A nanobody against alpha-hemoglobin-stabilizing protein

Our target is alpha-hemoglobin-stabilizing protein from a laurasiatherian mammal, a small helical chaperone for free alpha-globin. The site we are looking at lies mostly on helices, where aromatic and aliphatic side chains sit among polar and charged ones.

Here is the target: MALIQTNKDLISKGIKEFNILLNQQVFSDPAISEEAMVTVVNDWVSFYINYYKKQLSGEQDEQDKALQEFRQELNTLSASFLDKYRNFLKSS

And here is the starting binder, a nanobody: QLQLVESGGGLVQAGGSLRLSCTASGSIGTAGWFRQGPGKEREFVAVISWSNGVAWYVDSVKGRFTISRDNAKNTLYLQMNSLKSEDTAVYYCAAVDRYNDDNLYWGKGTRVTVSS

The predicted pose of the binder on its target:
């Protein structure tokens, strides 16, 4: 079994997994408001942050930097996803 | 601290069904199911937002598994249909506290074995 050797490798895995889950979402129910979808996405970001935070290692500064990068990347992916959802609602 | 207790695991033939339950002792913000198969890393299965019930699934279980919650019973469910041998794993529920999202809490797990 391969070891995850750095915090960067770990958060890279998490970012990829989160993006795959976002891309698997099929927009079909316009009754789910943009506000509700923002809540869902924020809940899922929090879930991923907490899951991976517990697995970080090394000095606290290194862990904090990794977590900051992870949060920033998840927020970027989330913003792109929410833009797509907003466009879905406009065309529905 | 949020405590999570799973139940519903067991031995089932391929093609069969099982329903897992996870009862929580406190307020849930987001909850989900993970699993760890023999010789594998723990992997995401499904997650649900407690406030509005919107759910996400890993591709390998879409159409076969359904996550749901019952707010009144403070309980998370995973309905698993059309089970395959590769679904054999220890299934864990996990949740983030609604009011303190700094921690992810885990159950002890419930074993699911799918035989051919």
């Amino acid at each position: 079994m391969a070891l995850i050797q750095t915090n960067k490798d770990l958060i890279s895995k998490g970012i990829k997994e989160f993006n795959i889950l976002l891309n698997q979402q099929v927009f079909s129910d316009p009754a789910i408001s943009e506000e509700a979808m923002v809540t869902v996405v924020n809940d899922w970001v929090s879930f991923y942050i907490n899951y991976y935070k517990k697995q970080l290692s090394g000095e606290q500064d290194e862990q904090d930097k990794a977590l900051q990068e992870f949060r920033q990347e998840l927020n970027t992916l989330s913003a792109s996803f929410l833009d797509k959802y907003r466009n879905f609602l406009k065309s529905s | 601290q949020l405590q999570l207790v799973e139940s519903g695991g067991g031995l089932v033939q391929a093609g069969g069904s099982l329903r897992l339950s996870c009862t929580a002792s406190g307020s849930i913000g987001t909850a989900g199911w993970f699993r760890q198969g023999p010789g594998k890393e723990r992997e995401f299965v499904a997650v649900i937002s407690w406030s509005n019930g919107v759910a996400w699934y890993v591709d390998s279980v879409k159409g076969r598994f359904t996550i749901s919650r019952d707010n009144a019973k403070n309980t998370l469910y995973l309905q698993m249909n059309s089970l395959k041998s590769e679904d054999t794993a220890v299934y864990y529920c996990a949740a983030v506290d609604r009011y303190n999202d700094d921690n992810l809490y885990w159950g002890k797990g419930t074993r699911v074995t799918v035989s051919s």

Numbering runs sequentially along each chain and follows no antibody scheme. All the structures and binding effects come from computation, and none from measurement.

At the start, the nanobody's framework lies against target L21, W44, F47 and Y51. Its first two binding loops, CDR1 and CDR2, meet the target from A36 to F47, while CDR3 reaches target N50, K53 and K54. Each mutant is made from the best design so far and compared with it.

Mutant 1. We begin with W to T at position 56, just past CDR2, where the tryptophan rests against target L22, Q25, W44 and F81 and hydrogen-bonds to Q25. The mutation is predicted to be very harmful. No reliable pose emerges, but threonine is probably far too small to cover the surface under the indole ring.

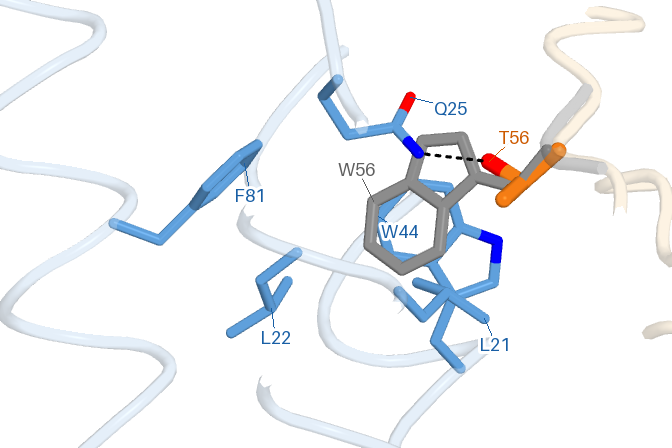
W to T at position 56, with the old side chain in gray, the new one in orange, and target L21, L22, Q25, W44 and F81 in blue. Here and below, any dashes link polar atoms that lie close in one sampled model; only those that persist from model to model count as bonds in the text.

Mutant 2. Next is S to H at position 49, in CDR2. The serine touches target V40 and hydrogen-bonds to D43. The modelled interaction gets weaker. The binder cannot be placed with confidence, so we can only suppose that a ring crowds a space suited to a small hydroxyl.

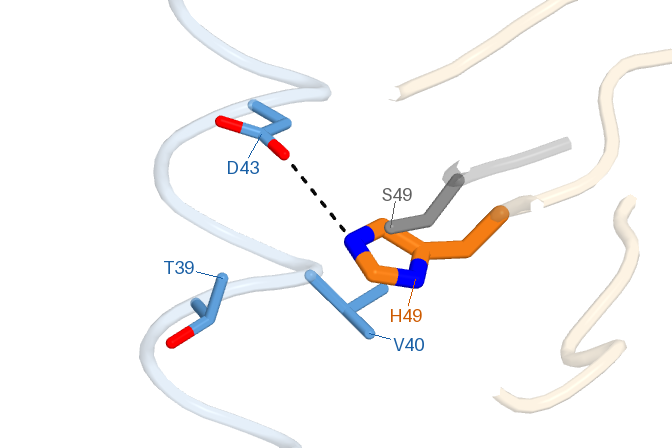
S to H at position 49, with target T39, V40 and D43.

Mutant 3. In CDR1, T to M at position 30 replaces a residue lying against target D43 and F47. This is expected to reduce affinity. The new contacts are uncertain, though a long, flexible methionine may need more room than the position offers.

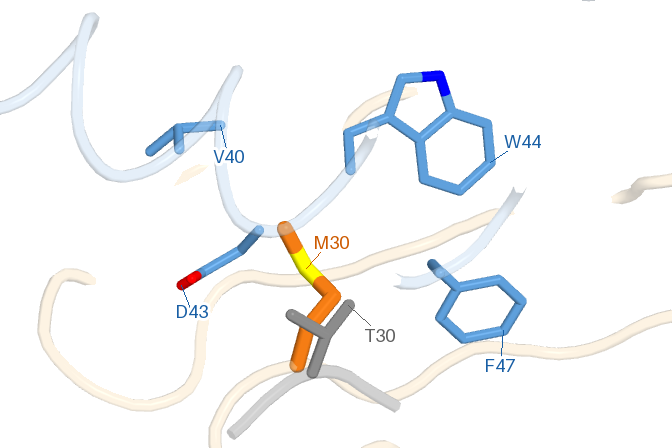
T to M at position 30, with target V40, D43, W44 and F47.

Mutant 4. Now consider V to Y at position 96, at the base of CDR3, where valine touches target F47. The prediction is that this is harmful. We have no dependable structure to inspect, and the bulk of the ring is a plausible cause.

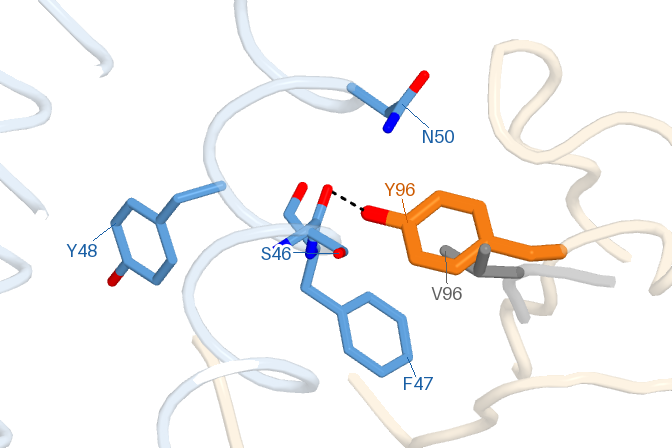
V to Y at position 96, near target S46, F47, Y48 and N50.

Mutant 5. With W to Y at position 56, a smaller aromatic replaces the tryptophan that meets target L22, Q25, W44 and F81. The modelled interaction weakens. The pose is unresolved, but the result suggests that an aromatic ring alone cannot stand in for tryptophan in this design.

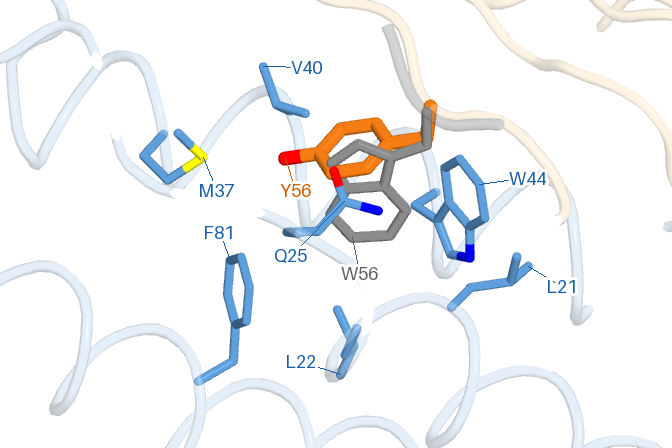
W to Y at position 56, among target residues including L21, L22, Q25, W44 and F81.

Mutant 6. S to T at position 49 adds a methyl group to the serine that contacts target V40 and hydrogen-bonds to D43. Affinity is expected to fall. Again there is no trustworthy pose. Since threonine still has a hydroxyl, the likely difficulty is fitting its extra branch.

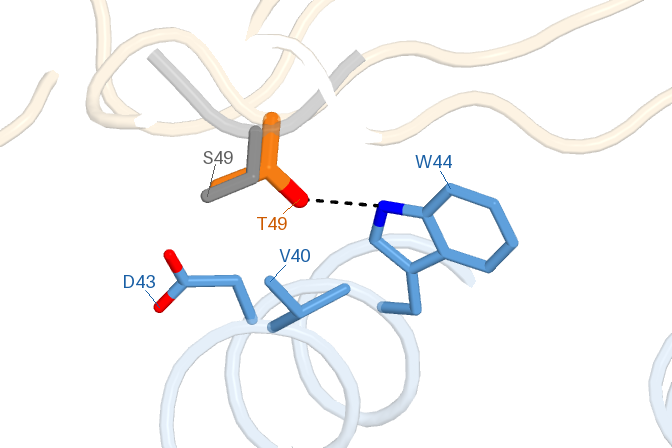
S to T at position 49, beside target V40, D43 and W44.

Mutant 7. T to V at position 30 exchanges a hydroxyl for a methyl in the side chain facing target D43 and F47. The modelled interaction gets much stronger, and we carry V30 forward. Valine touches the same residues, while binder S49 settles against target D43 and binder W56 loses touch with target F81. Presumably a nonpolar group of the same shape suits the neighboring phenyl ring and avoids the cost of stripping water from a hydroxyl.

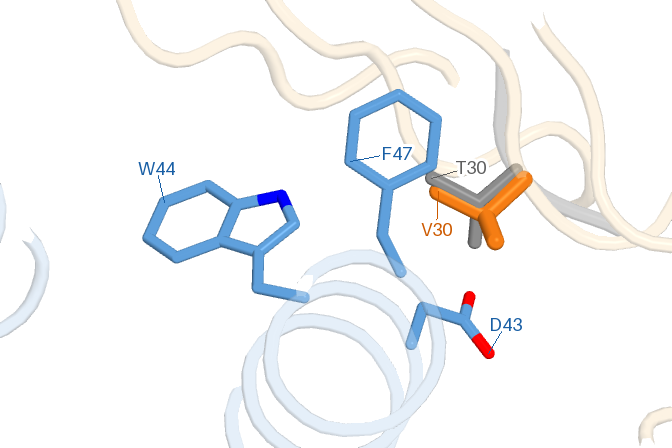
T to V at position 30, with target D43, W44 and F47.

Mutant 8. On this new background comes W to Y at position 56. Here the tryptophan contacts target L21, L22, Q25 and W44 and hydrogen-bonds to the L21 backbone. The mutation is predicted to be harmful. Tyrosine keeps those neighbors but lacks the hydrogen bond, which may explain the loss. Elsewhere, binder V54 gains contact with target W44, and binder A94 parts from target F47.

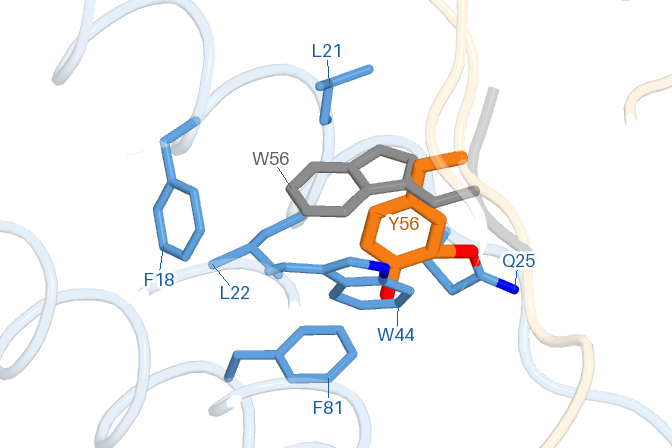
W to Y at position 56, with target F18, L21, L22, Q25, W44 and F81.

Mutant 9. G to K at position 29 changes a CDR1 glycine that only grazes target D43. This is expected to enhance affinity, so K29 joins the best design so far. The lysine lies along D43 and forms a salt bridge with it. The gain probably comes from giving that acidic side chain a positive partner.

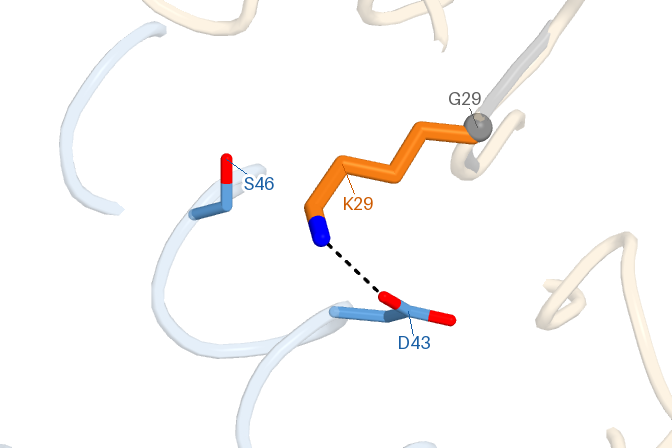
G to K at position 29, near target D43 and S46.

Mutant 10. Back in CDR3, V to W at position 96 replaces the valine resting on target F47. The modelled interaction becomes much weaker, and no convincing pose is found. Taken with the tyrosine result, this suggests that there is too little space here for an aromatic ring.

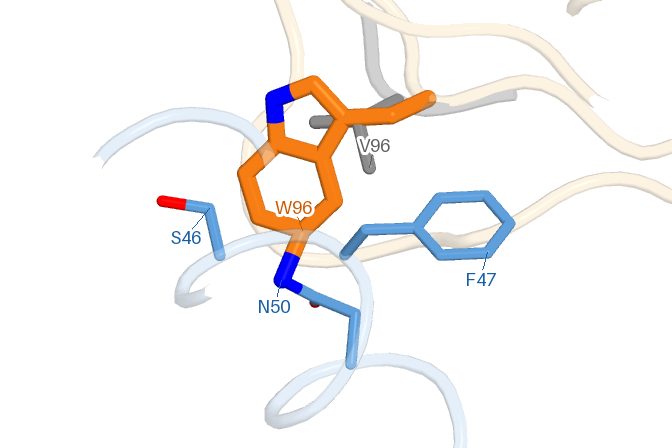
V to W at position 96, with target S46, F47 and N50.

Mutant 11. V to T at position 30 restores the starting residue where valine now meets target D43 and F47. This is expected to reduce affinity. Threonine keeps both contacts, but the salt bridge from binder K29 to target D43 disappears. So valine may also help to position its neighbor.

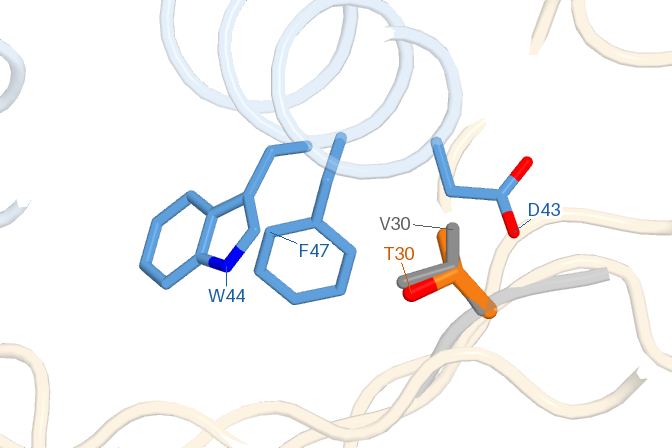
V to T at position 30, beside target D43, W44 and F47.

Mutant 12. In CDR2, N to V at position 52 replaces an asparagine that hydrogen-bonds to the backbone of target A36. The mutation is predicted to be helpful, and V52 is kept along with K29 and V30. Valine nestles against target A36, T39 and V40. Binder F44 also picks up target F47, and binder V54 picks up target W44. Nonpolar packing on this stretch of helix appears to be worth more than the lost hydrogen bond.

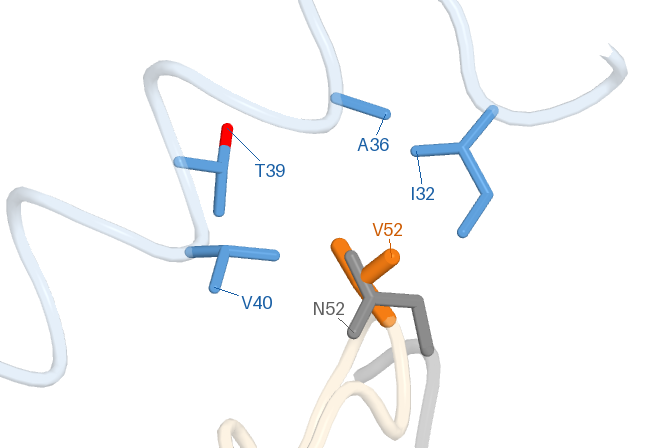
N to V at position 52, with target I32, A36, T39 and V40.

Mutant 13. G to L at position 32, just after CDR1, puts a side chain where glycine makes only glancing contact with target F47. The modelled interaction gets weaker. Leucine does reach F47, but binder F44 and V47 both lose their contact with that ring. It seems to win its place by displacing existing packing.

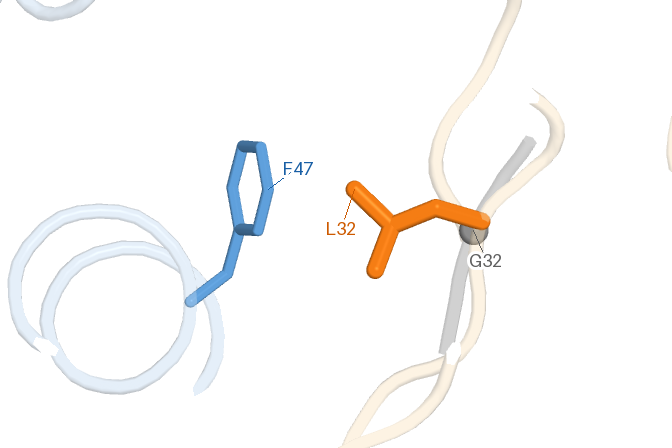
G to L at position 32, next to target F47.

Mutant 14. V to L at position 30 lengthens the side chain that sits against target D43 and F47. Affinity is expected to drop sharply. Leucine keeps these contacts and adds target W44, and the interface shifts around it. Binder F44 gains target W44, while binder W56 gains target V41 and a hydrogen bond to Q25. However, binder K29, V47 and S49 lose their packing against target S46, F47 and D43, respectively. As with methionine, the side chain is probably too long for the space.

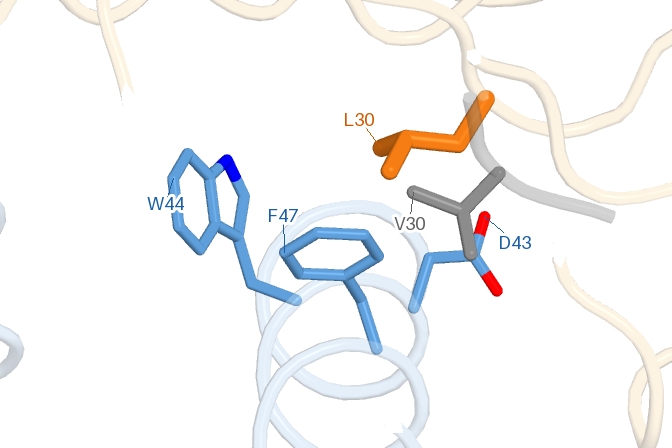
V to L at position 30, with target D43, W44 and F47.

Mutant 15. In CDR3 we have N to D at position 103. The asparagine hydrogen-bonds to target K54 and, through its backbone, to target N50. The mutation is predicted to be harmless, with no real gain, and is not kept. Aspartate preserves the backbone bond and makes a salt bridge with K54. Perhaps the cost of taking water away from the charges offsets their attraction.

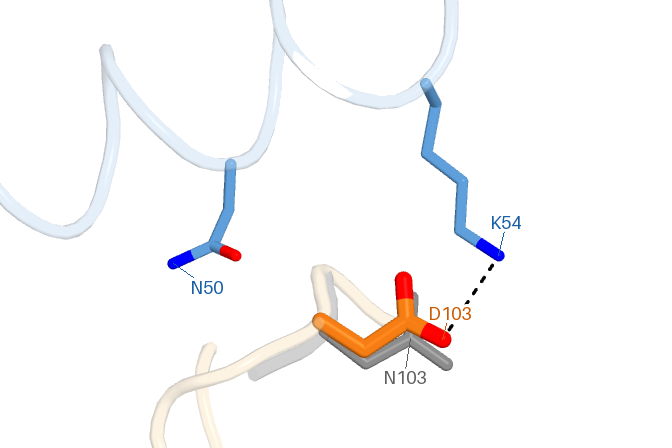
N to D at position 103, with target N50 and K54.

Mutant 16. We return to W to Y at position 56, with the tryptophan now against target F18, L21, L22, Q25 and W44. The modelled interaction is about unchanged, and W56 stays. Tyrosine touches only target L21 and Q24, so the contacts do not explain why it is tolerated this time. Its cost apparently depends on the rest of the binder.

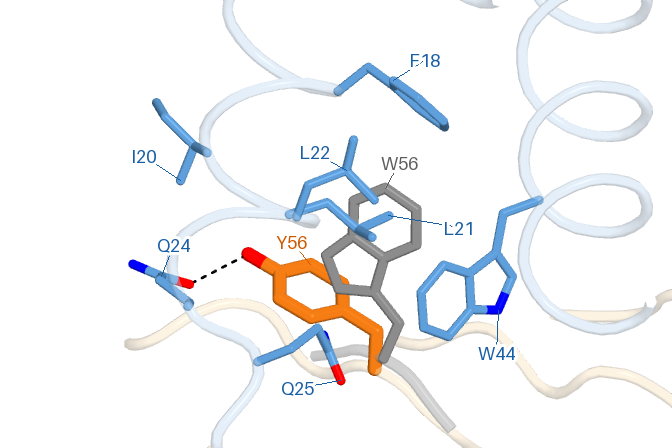
W to Y at position 56, among target residues including F18, L21, L22, Q24, Q25 and W44.

Mutant 17. A to P at position 31 alters a residue at the end of CDR1 that just brushes target F47. This is predicted to be very harmful. Proline makes no consistent contact with the target. Binder K29 loses its salt bridge to target D43 and its contact with S46, and binder F44 leaves target F47, although binder W56 gains a hydrogen bond to target Q25. Proline restricts the backbone and lacks an amide hydrogen, so it may distort the loop.

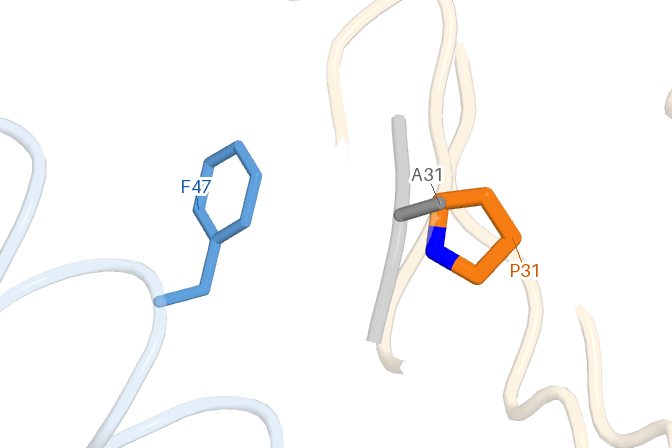
A to P at position 31, near target F47.

Mutant 18. D to L at position 102 changes a CDR3 residue whose backbone hydrogen-bonds to target K53. Expected affinity stays about the same, and the best design so far keeps D102. Leucine makes the same backbone bond, which is probably why the choice of side chain matters little.

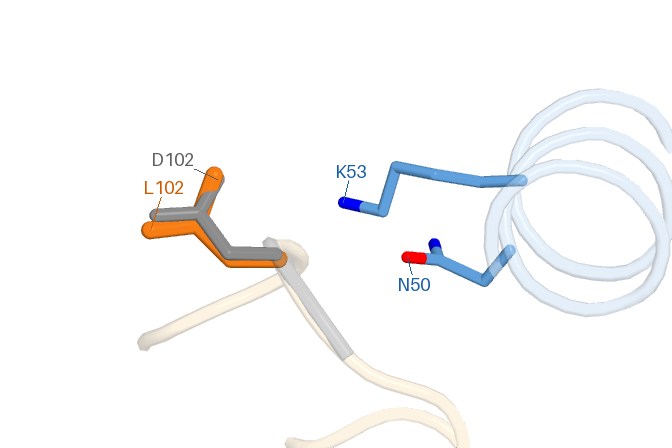
D to L at position 102, with target N50 and K53.

Mutant 19. S to R at position 49 introduces a long, positive side chain where serine touches target V40 and D43 and hydrogen-bonds to the latter. The modelled interaction gets far weaker, with no reliable pose. Arginine could in principle pair with D43 but, like histidine and threonine, it is probably too large for this spot.

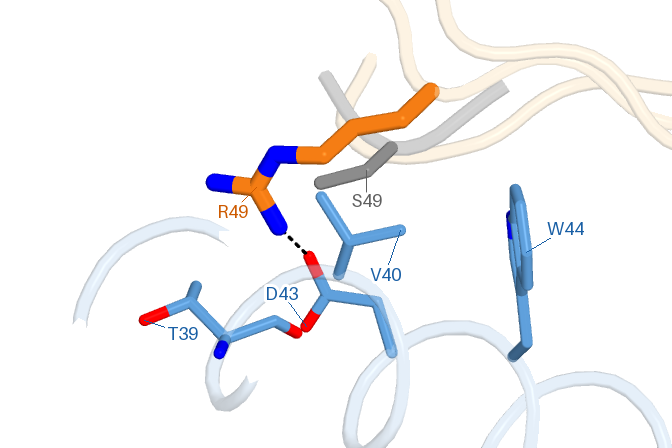
S to R at position 49, with target T39, V40, D43 and W44.

The best design of the series is therefore mutant 12, which carries G to K at position 29, T to V at position 30 and N to V at position 52. Its modelled interaction is much stronger than that of the starting design, and its interface is predicted with confidence.

Here is its sequence: QLQLVESGGGLVQAGGSLRLSCTASGSIKVAGWFRQGPGKEREFVAVISWSVGVAWYVDSVKGRFTISRDNAKNTLYLQMNSLKSEDTAVYYCAAVDRYNDDNLYWGKGTRVTVSS

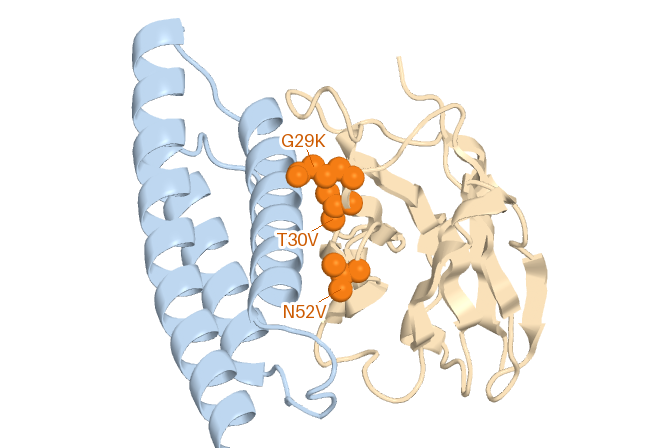
The whole final complex, with the target in pale blue, the binder in pale orange and the side chains that differ from the start as orange spheres.

So what does this target want from a binder? The predictions favor a close-fitting nonpolar cover for its aromatic residues W44, F47 and Y51, supplied by binder V30, F34, F44, V47, V54, W56, A94, L104 and W106. At position 30 they favor compact, nonpolar valine over both polar and longer alternatives. Valine also suits position 52, against target A36, T39 and V40. Position 56 calls for a large aromatic, and tryptophan is the safer choice, since tyrosine matches it in only one background.

Around that core, the predictions favor lysine at position 29 and a small serine at position 49, both engaging target D43. Binder residues 101 to 103 hold target N50 and K53 through backbone hydrogen bonds, and the side-chain changes tried at 102 and 103 make little difference. Binder E41 pairs with target K13, and binder D59 and K62 meet target Q24, though no mutant tests their importance.

The things to avoid, on these predictions, are side chains larger than serine at binder position 49, aromatic rings at 96, a small residue at 56, leucine at 32 and proline at 31. Near target D43 and F47, added bulk seems to pay only when it leaves the existing packing in place.